User: The target is Cornifelin, from Boreoeutheria, with this sequence: MSYPVTSQPQSAGTCYQTQLSDWHTGLTDCCNDMPVCLCGTFAPLCLACRISDDFGECCCTPYLPGGLHSLRTGMRERYRIQGSVGKDWAALTFCLPCALCQMARELKIRE

The starting design is a 78-residue minibinder: SPESEELIRERVRLNVSLARENTEEARRNIESDPDAVLYALMQAHNYFELAIADGGPFHPEIVEAKAELYAVAIELNN

This is the structural model for those sequences.
Amino acid sequence: MSYPVTSQPQSAGTCYQTQLSDWHTGLTDCCNDMPVCLCGTFAPLCLACRISDDFGECCCTPYLPGGLHSLRTGMRERYRIQGSVGKDWAALTFCLPCALCQMARELKIRE
Amino acid sequence: SPESEELIRERVRLNVSLARENTEEARRNIESDPDAVLYALMQAHNYFELAIADGGPFHPEIVEAKAELYAVAIELNN
Repeated sequence: MSYPVTSQPQSAGTCYQTQLSDWHTGLTDCCNDMPVCLCGTFAPLCLACRISDDFGECCCTPYLPGGLHSLRTGMRERYRIQGSVGKDWAALTFCLPCALCQMARELKIRE
Repeated sequence: SPESEELIRERVRLNVSLARENTEEARRNIESDPDAVLYALMQAHNYFELAIADGGPFHPEIVEAKAELYAVAIELNN
């Protein structure tokens, strides 16, 4: 039987197999990477600046009102990571060091 | 003023109680109603900040309530 006849991307569904993905690492996985965890705990704005720069934004973006929130939501949209703006707010508001570490790890994995 | 100190102490207790109530509301809805969870977390955060303004960030009841709230926020994002 002919296998190559249906190789069209739309008929194969290949472009939609990963419509939404998840973060490669969990929010609380920062404890497993101690150097990143310490940086996020003691120098969160320095880590945020590095994340922003790696994402292609100005290092000053995290200092802007809502800058960190926009960066996290933008990262999820760029990489099609499941979540919501509300969950982004909660992660950054209550778990800032872990959220920054998660974002840093994600960028490293997806480079 | 002793009167002011007593009022502040009572206000801290009230705000912590309200923050904890909203934290539990968020926990109850975490799988069923994401909008309700977010609203409850926002309310808990607001009461939490009011309690901190009066009692300081290291007040024992505030620290306990903060830990509960953080646990719910972590669960929401995992």

How does it sit on the target?

Expert: It uses its second and third helices. On helix 2, L38 rests against target G86, and H45 against target W89 and F94. On helix 3, L69, Y70 and A73 gather around target F94, I74 meets target T28 and C95, and L76 lies against target K87. Binder N77 touches target L27 and K87 and hydrogen-bonds to the K87 backbone. All structures and binding effects here are computed, not measured. Each design is compared with the template, the best design so far, initially this one.

User: What does M42E+N78W do?

Expert: Computed binding goes down. In the template, M42 on helix 2 only grazes target W89, and N78, at the chain's end, grazes target L27. With the acid and the large indole in their places, the binder has no reliable predicted placement, so neither swap can be singled out.

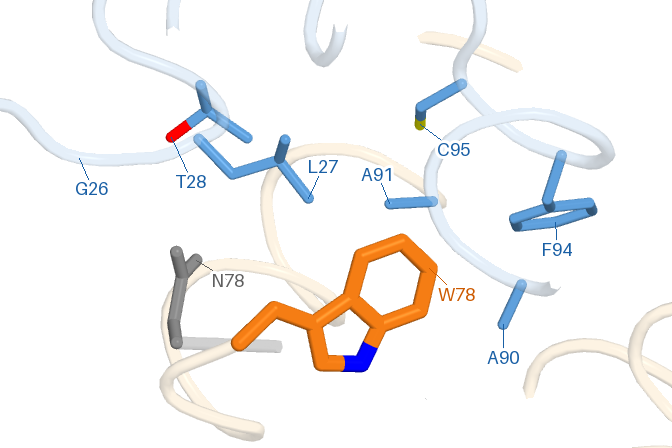
N78W near target L27 and T28, with the old side chain in gray, the new one in orange and target residues in blue. These views use one predicted model apiece and draw its polar contacts as dashes; the discussion ignores those that don't recur across predictions.

User: What about L38H+H45I?

Expert: This design ranks lower. On helix 2, a polar ring replaces the leucine against target G86, while a branched hydrocarbon replaces the histidine against target W89 and F94. Either swap could disturb the fit, but the modelled complex is too uncertain to tell.

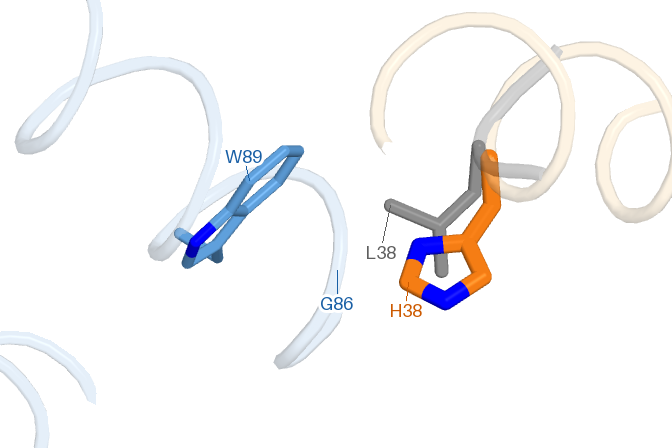
L38H, overlaid on the template's pose, beside target G86 and W89.

User: And L38W by itself?

Expert: It also ranks lower. Target G86 has no side chain, so binder L38 can lie close to the backbone there. Tryptophan may be too bulky for that approach, though its contacts cannot be predicted with confidence.

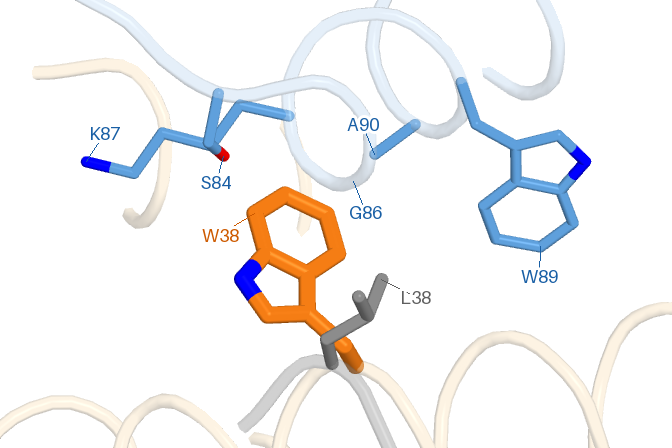
L38W with target S84, G86, K87 and W89.

User: How does H45L+L69W fare?

Expert: The pair lowers computed binding. H45 and L69 reach target F94 from different binder helices, with H45 also meeting target W89. Both replacements are hydrophobic, yet no dependable arrangement emerges, which suggests that greasiness alone does not satisfy this aromatic patch.

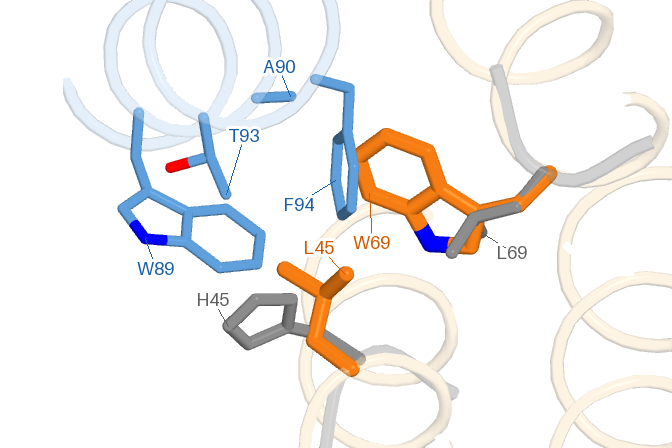
H45L+L69W, laid onto the template's pose, near target W89, T93 and F94.

User: What happens with N77D?

Expert: Computed binding drops, and the binder's position becomes uncertain. The N77 amide on helix 3 can donate a hydrogen bond to the backbone of target K87. Aspartate has nearly the same shape but is charged and lacks that donor, a plausible reason for the loss.

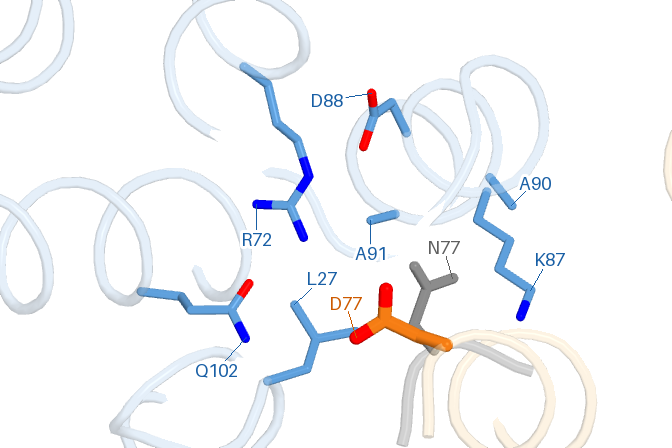
N77D among target L27, R72, K87 and D88.

User: And L41I+N77K?

Expert: The design ranks below the template, with no trustworthy placement. L41 on helix 2 lightly brushes target W89, A90 and F94, and isoleucine moves its branch next to the backbone. Lysine replaces the short amide bonded to target K87 with a long, charged chain. Either change could be responsible.

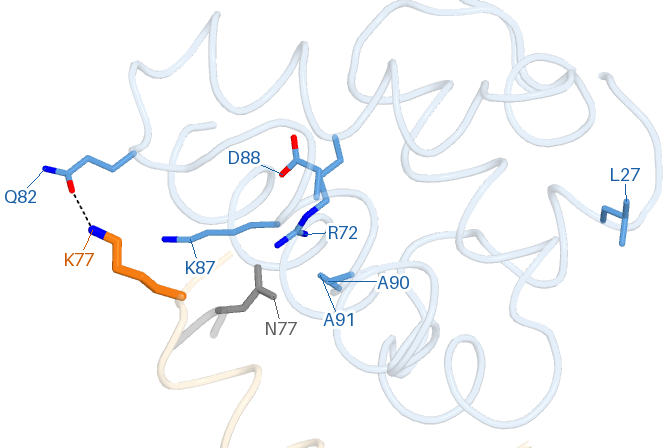
N77K with target L27, R72, K87 and D88.

User: What does L41F give?

Expert: It gives lower computed binding. A phenyl ring could in principle extend leucine's light contact with target W89 and F94, but the prediction settles on no clear complex. The ring may be too large for the space.

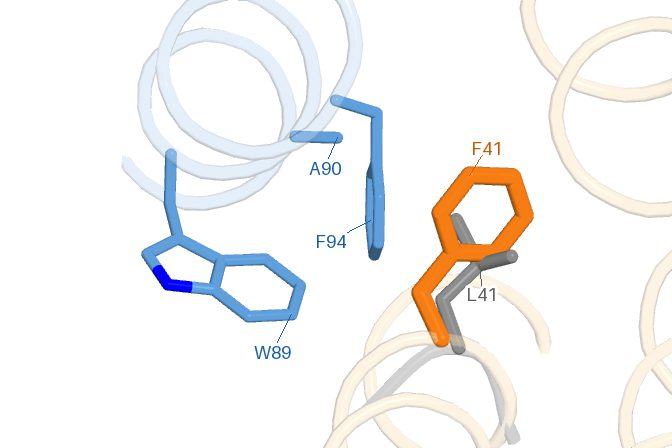
L41F, superimposed on the template's pose, beside target W89, A90 and F94.

User: How about L69A?

Expert: Computed binding goes up sharply, and this design becomes the template. Alanine on helix 3 still touches target F94, but the contacts around it shift. Binder F48 now reaches F94 while H45 and Y70 leave it, Y70 meets target C95, and A73 gains target A90. The likely reading is that leucine crowds F94, and a methyl group lets the ring settle between the binder's helices.

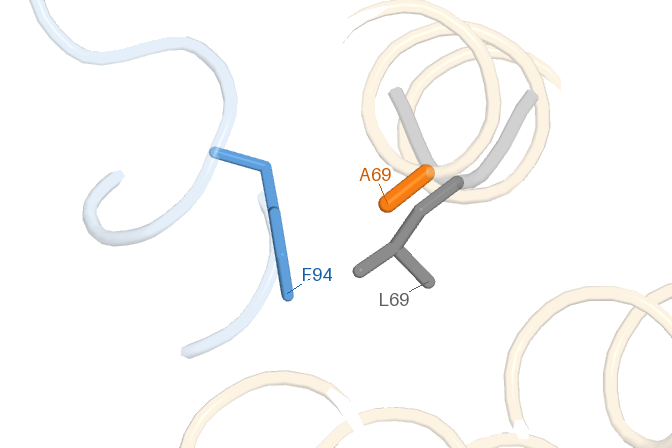
L69A next to target F94.

User: With A69 in place, what does L41V do?

Expert: It ranks far lower. In this template, binder L41 sits firmly against target W89 and F94. Valine is shorter and less suited to a helix, so it may fail to reach those rings, although the complex is too uncertain to confirm that.

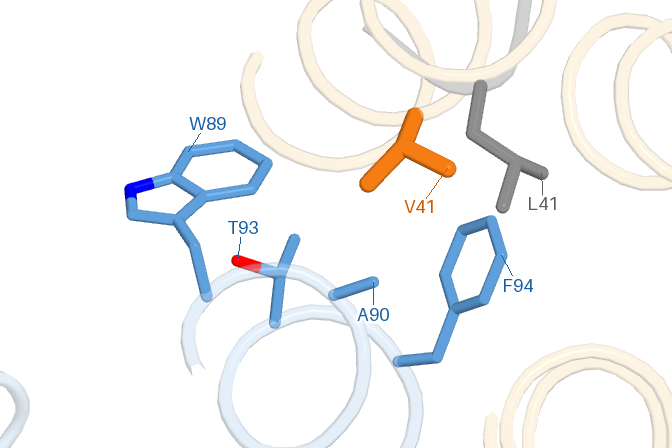
L41V facing target W89, A90, T93 and F94.

User: And L41Y?

Expert: Computed binding falls steeply, and no reliable placement remains. Tyrosine brings a rigid ring and a hydroxyl to the spot where leucine meets target W89 and F94. As with phenylalanine earlier, excess bulk is a reasonable guess.

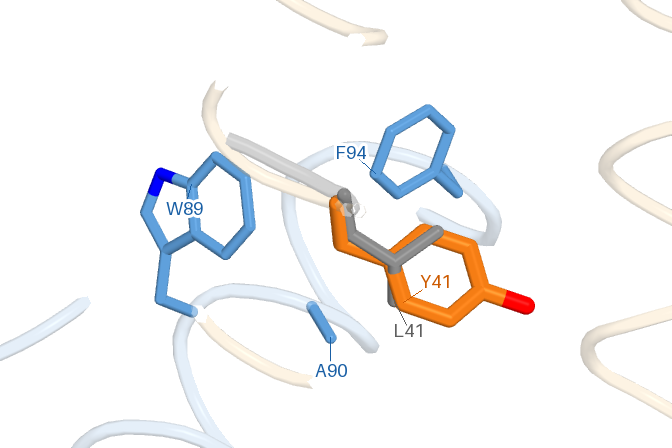
L41Y, overlaid on the template's pose, near target W89, A90 and F94.

User: What about L41I alone?

Expert: This too ranks far lower, with its contacts unresolved. Isoleucine matches leucine in size and is similarly hydrophobic, so volume cannot be the whole story. Together, the swaps at binder position 41 suggest that leucine's particular shape suits target W89 and F94.

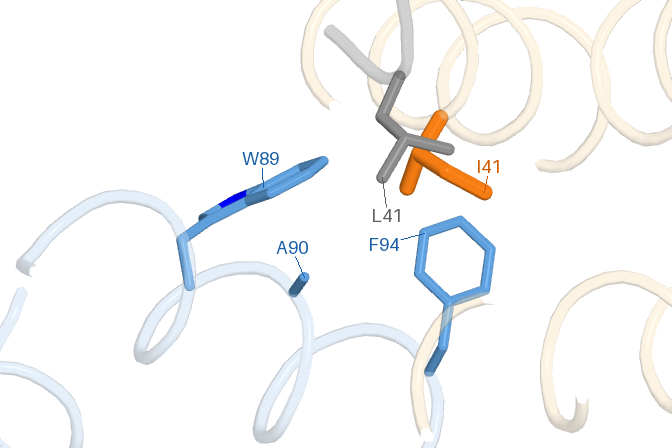
L41I beside target W89, A90 and F94.

User: How does L76D come out?

Expert: Computed binding goes down a long way. Like leucine, aspartate on helix 3 lies against target K87, and it adds a backbone hydrogen bond to that residue, while binder L38 gains target W89. These contacts do not explain the drop. Perhaps covering the hydrocarbon part of the lysine matters more than offering it an opposite charge.

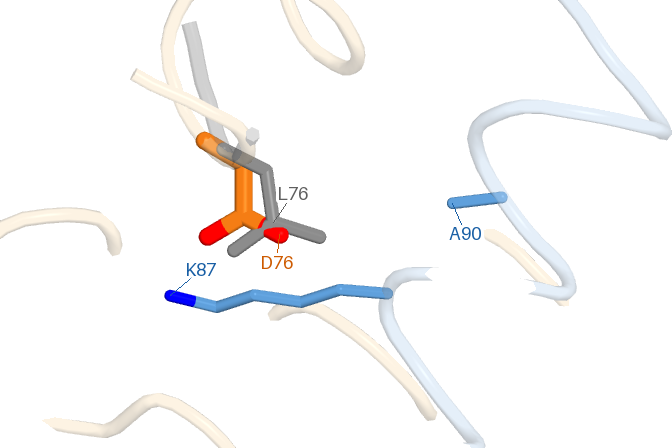
L76D with target K87 and A90.

User: What does L38Q do?

Expert: The design ranks far below the template. Glutamine touches target G86 just as leucine does, so the contacts offer no explanation. One possibility is that its amide gives up water there without finding a hydrogen-bond partner.

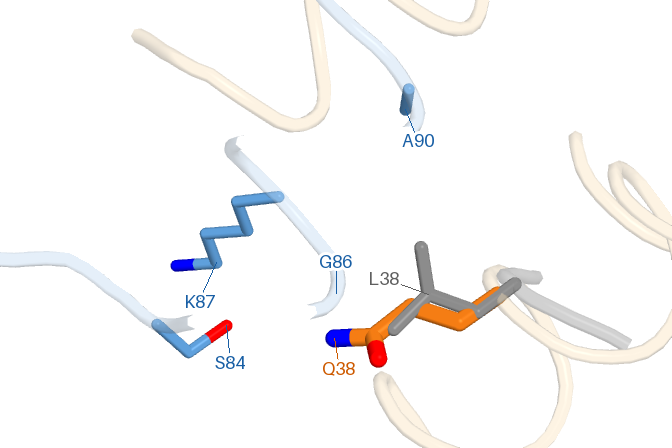
L38Q near target S84, G86 and K87.

User: And L76A?

Expert: There is a large fall in computed binding. Alanine removes most of the side chain that rests on target K87, and the binder can no longer be placed with confidence. Unlike position 69, this site appears to need a sizeable side chain.

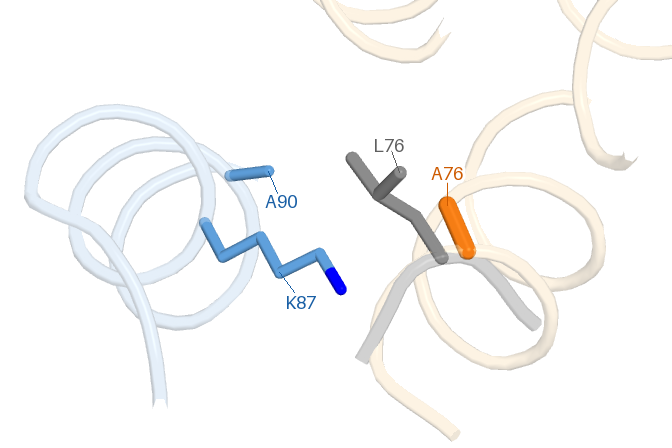
L76A opposite target K87 and A90.

User: What is the effect of H45M?

Expert: It ranks much lower. Binder H45 lies against target W89 and T93 in this template, whereas the methionine design has no well-defined fit. A flat, polar ring may suit that mix of indole and hydroxyl better than a flexible, nonpolar chain.

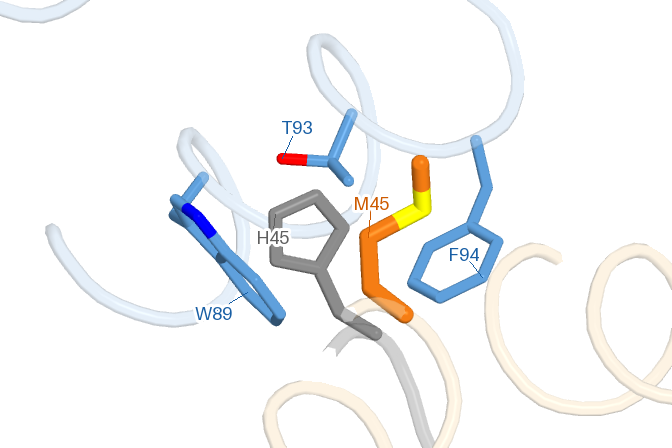
H45M alongside target W89, T93 and F94.

User: What does N77D do now that the template has A69?

Expert: Computed binding goes down again, and this time the contacts can be read. D77 keeps target L27 but loses target K87, including the backbone hydrogen bond. Binder A73 also loses target A90, and I74 loses target L27 and C95. That supports the idea that the amide holds this end of helix 3 in place.

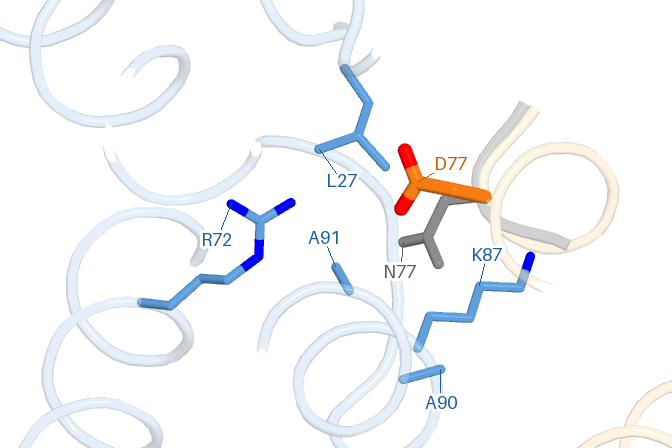
N77D near target L27, R72, K87 and A90.

User: How does L76Y fare?

Expert: It ranks higher and joins L69A in the template. Where leucine meets only target K87, tyrosine spans G86, K87 and A90, and binder L38 gains target W89. The broad ring probably covers this stretch of target helix better, since glycine and alanine leave room for a large neighbour.

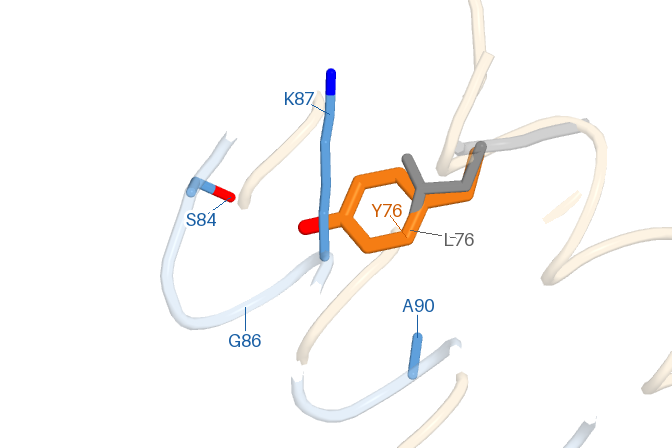
L76Y with target S84, G86, K87 and A90.

User: From there, what about Y76E?

Expert: Computed binding drops sharply. The ring against target G86, K87 and A90 gives way to a flexible acid, and the predicted arrangement becomes unreliable. As with aspartate, a negative charge near the lysine seems a poor substitute for nonpolar surface.

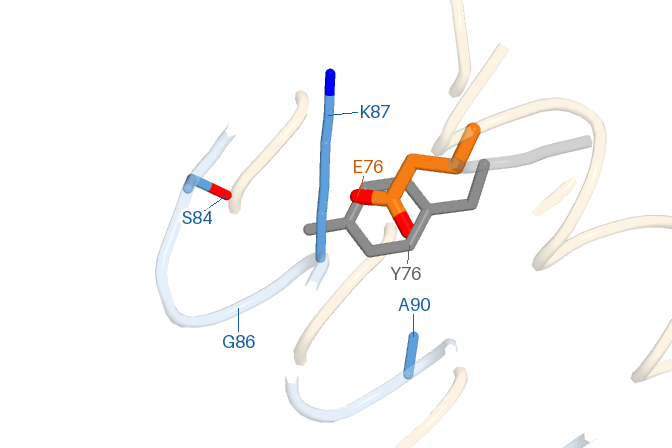
Y76E beside target G86, K87 and A90.

User: And Y70K+I74M?

Expert: Computed binding goes up, and both helix 3 swaps are kept. M74 retains isoleucine's contacts with target L27, T28 and C95 and also reaches C98. K70 only skims target F94 and C95, where tyrosine rests against C95, and binder Y76 loses target G86. Methionine's longer, flexible chain may suit the cysteine-bearing patch, but neither swap appears alone, so the gain belongs to the pair.

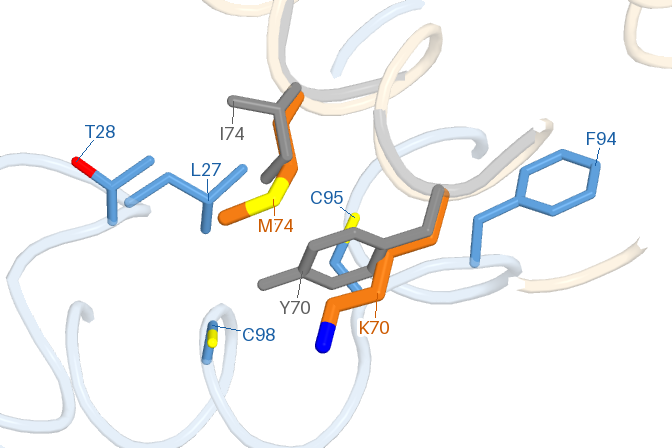
Y70K+I74M with target L27, T28, F94, C95 and C98.

User: Which design ranks highest overall?

Expert: The one carrying L69A+Y70K+I74M+L76Y, which ranks far above the start and has a confidently predicted interface. Its sequence is: SPESEELIRERVRLNVSLARENTEEARRNIESDPDAVLYALMQAHNYFELAIADGGPFHPEIVEAKAEAKAVAMEYNN

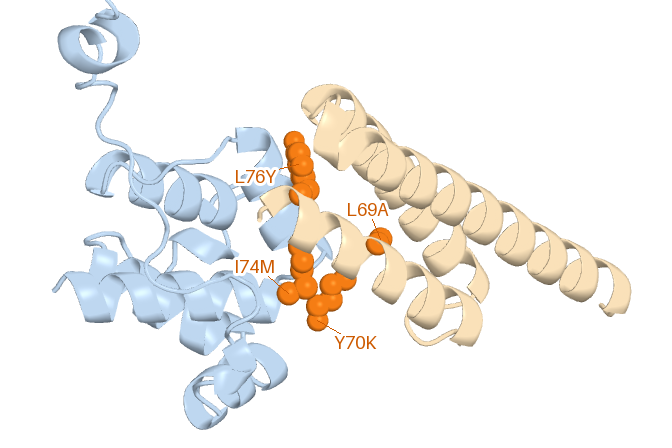
The whole final complex, with the target in pale blue, the binder in pale orange and the side chains changed by L69A+Y70K+I74M+L76Y as orange spheres.

User: So what does this target want from a binder?

Expert: The predictions favor a closely fitted, mostly nonpolar surface around target W89 and F94. Binder L41, F48, A69 and A73 surround F94, while L38, M42 and H45 meet W89. Position 69 does best with a small side chain, 38 and 41 with leucine, and 45 with histidine. F48 and A73 are never varied, and M42 changes only in a pair, so their preferences remain open.

Further along helix 3, the predictions favor an aromatic ring at 76 against target K87 and A90, and asparagine at 77 to hydrogen-bond to the K87 backbone. Methionine at 74, reaching target L27, T28, C95 and C98, is favored in combination with lysine at 70. On the binder, they argue against aromatic or beta-branched residues at 41, glutamine or tryptophan at 38, methionine at 45, alanine or an acid at 76, and aspartate at 77, even with a target lysine close by.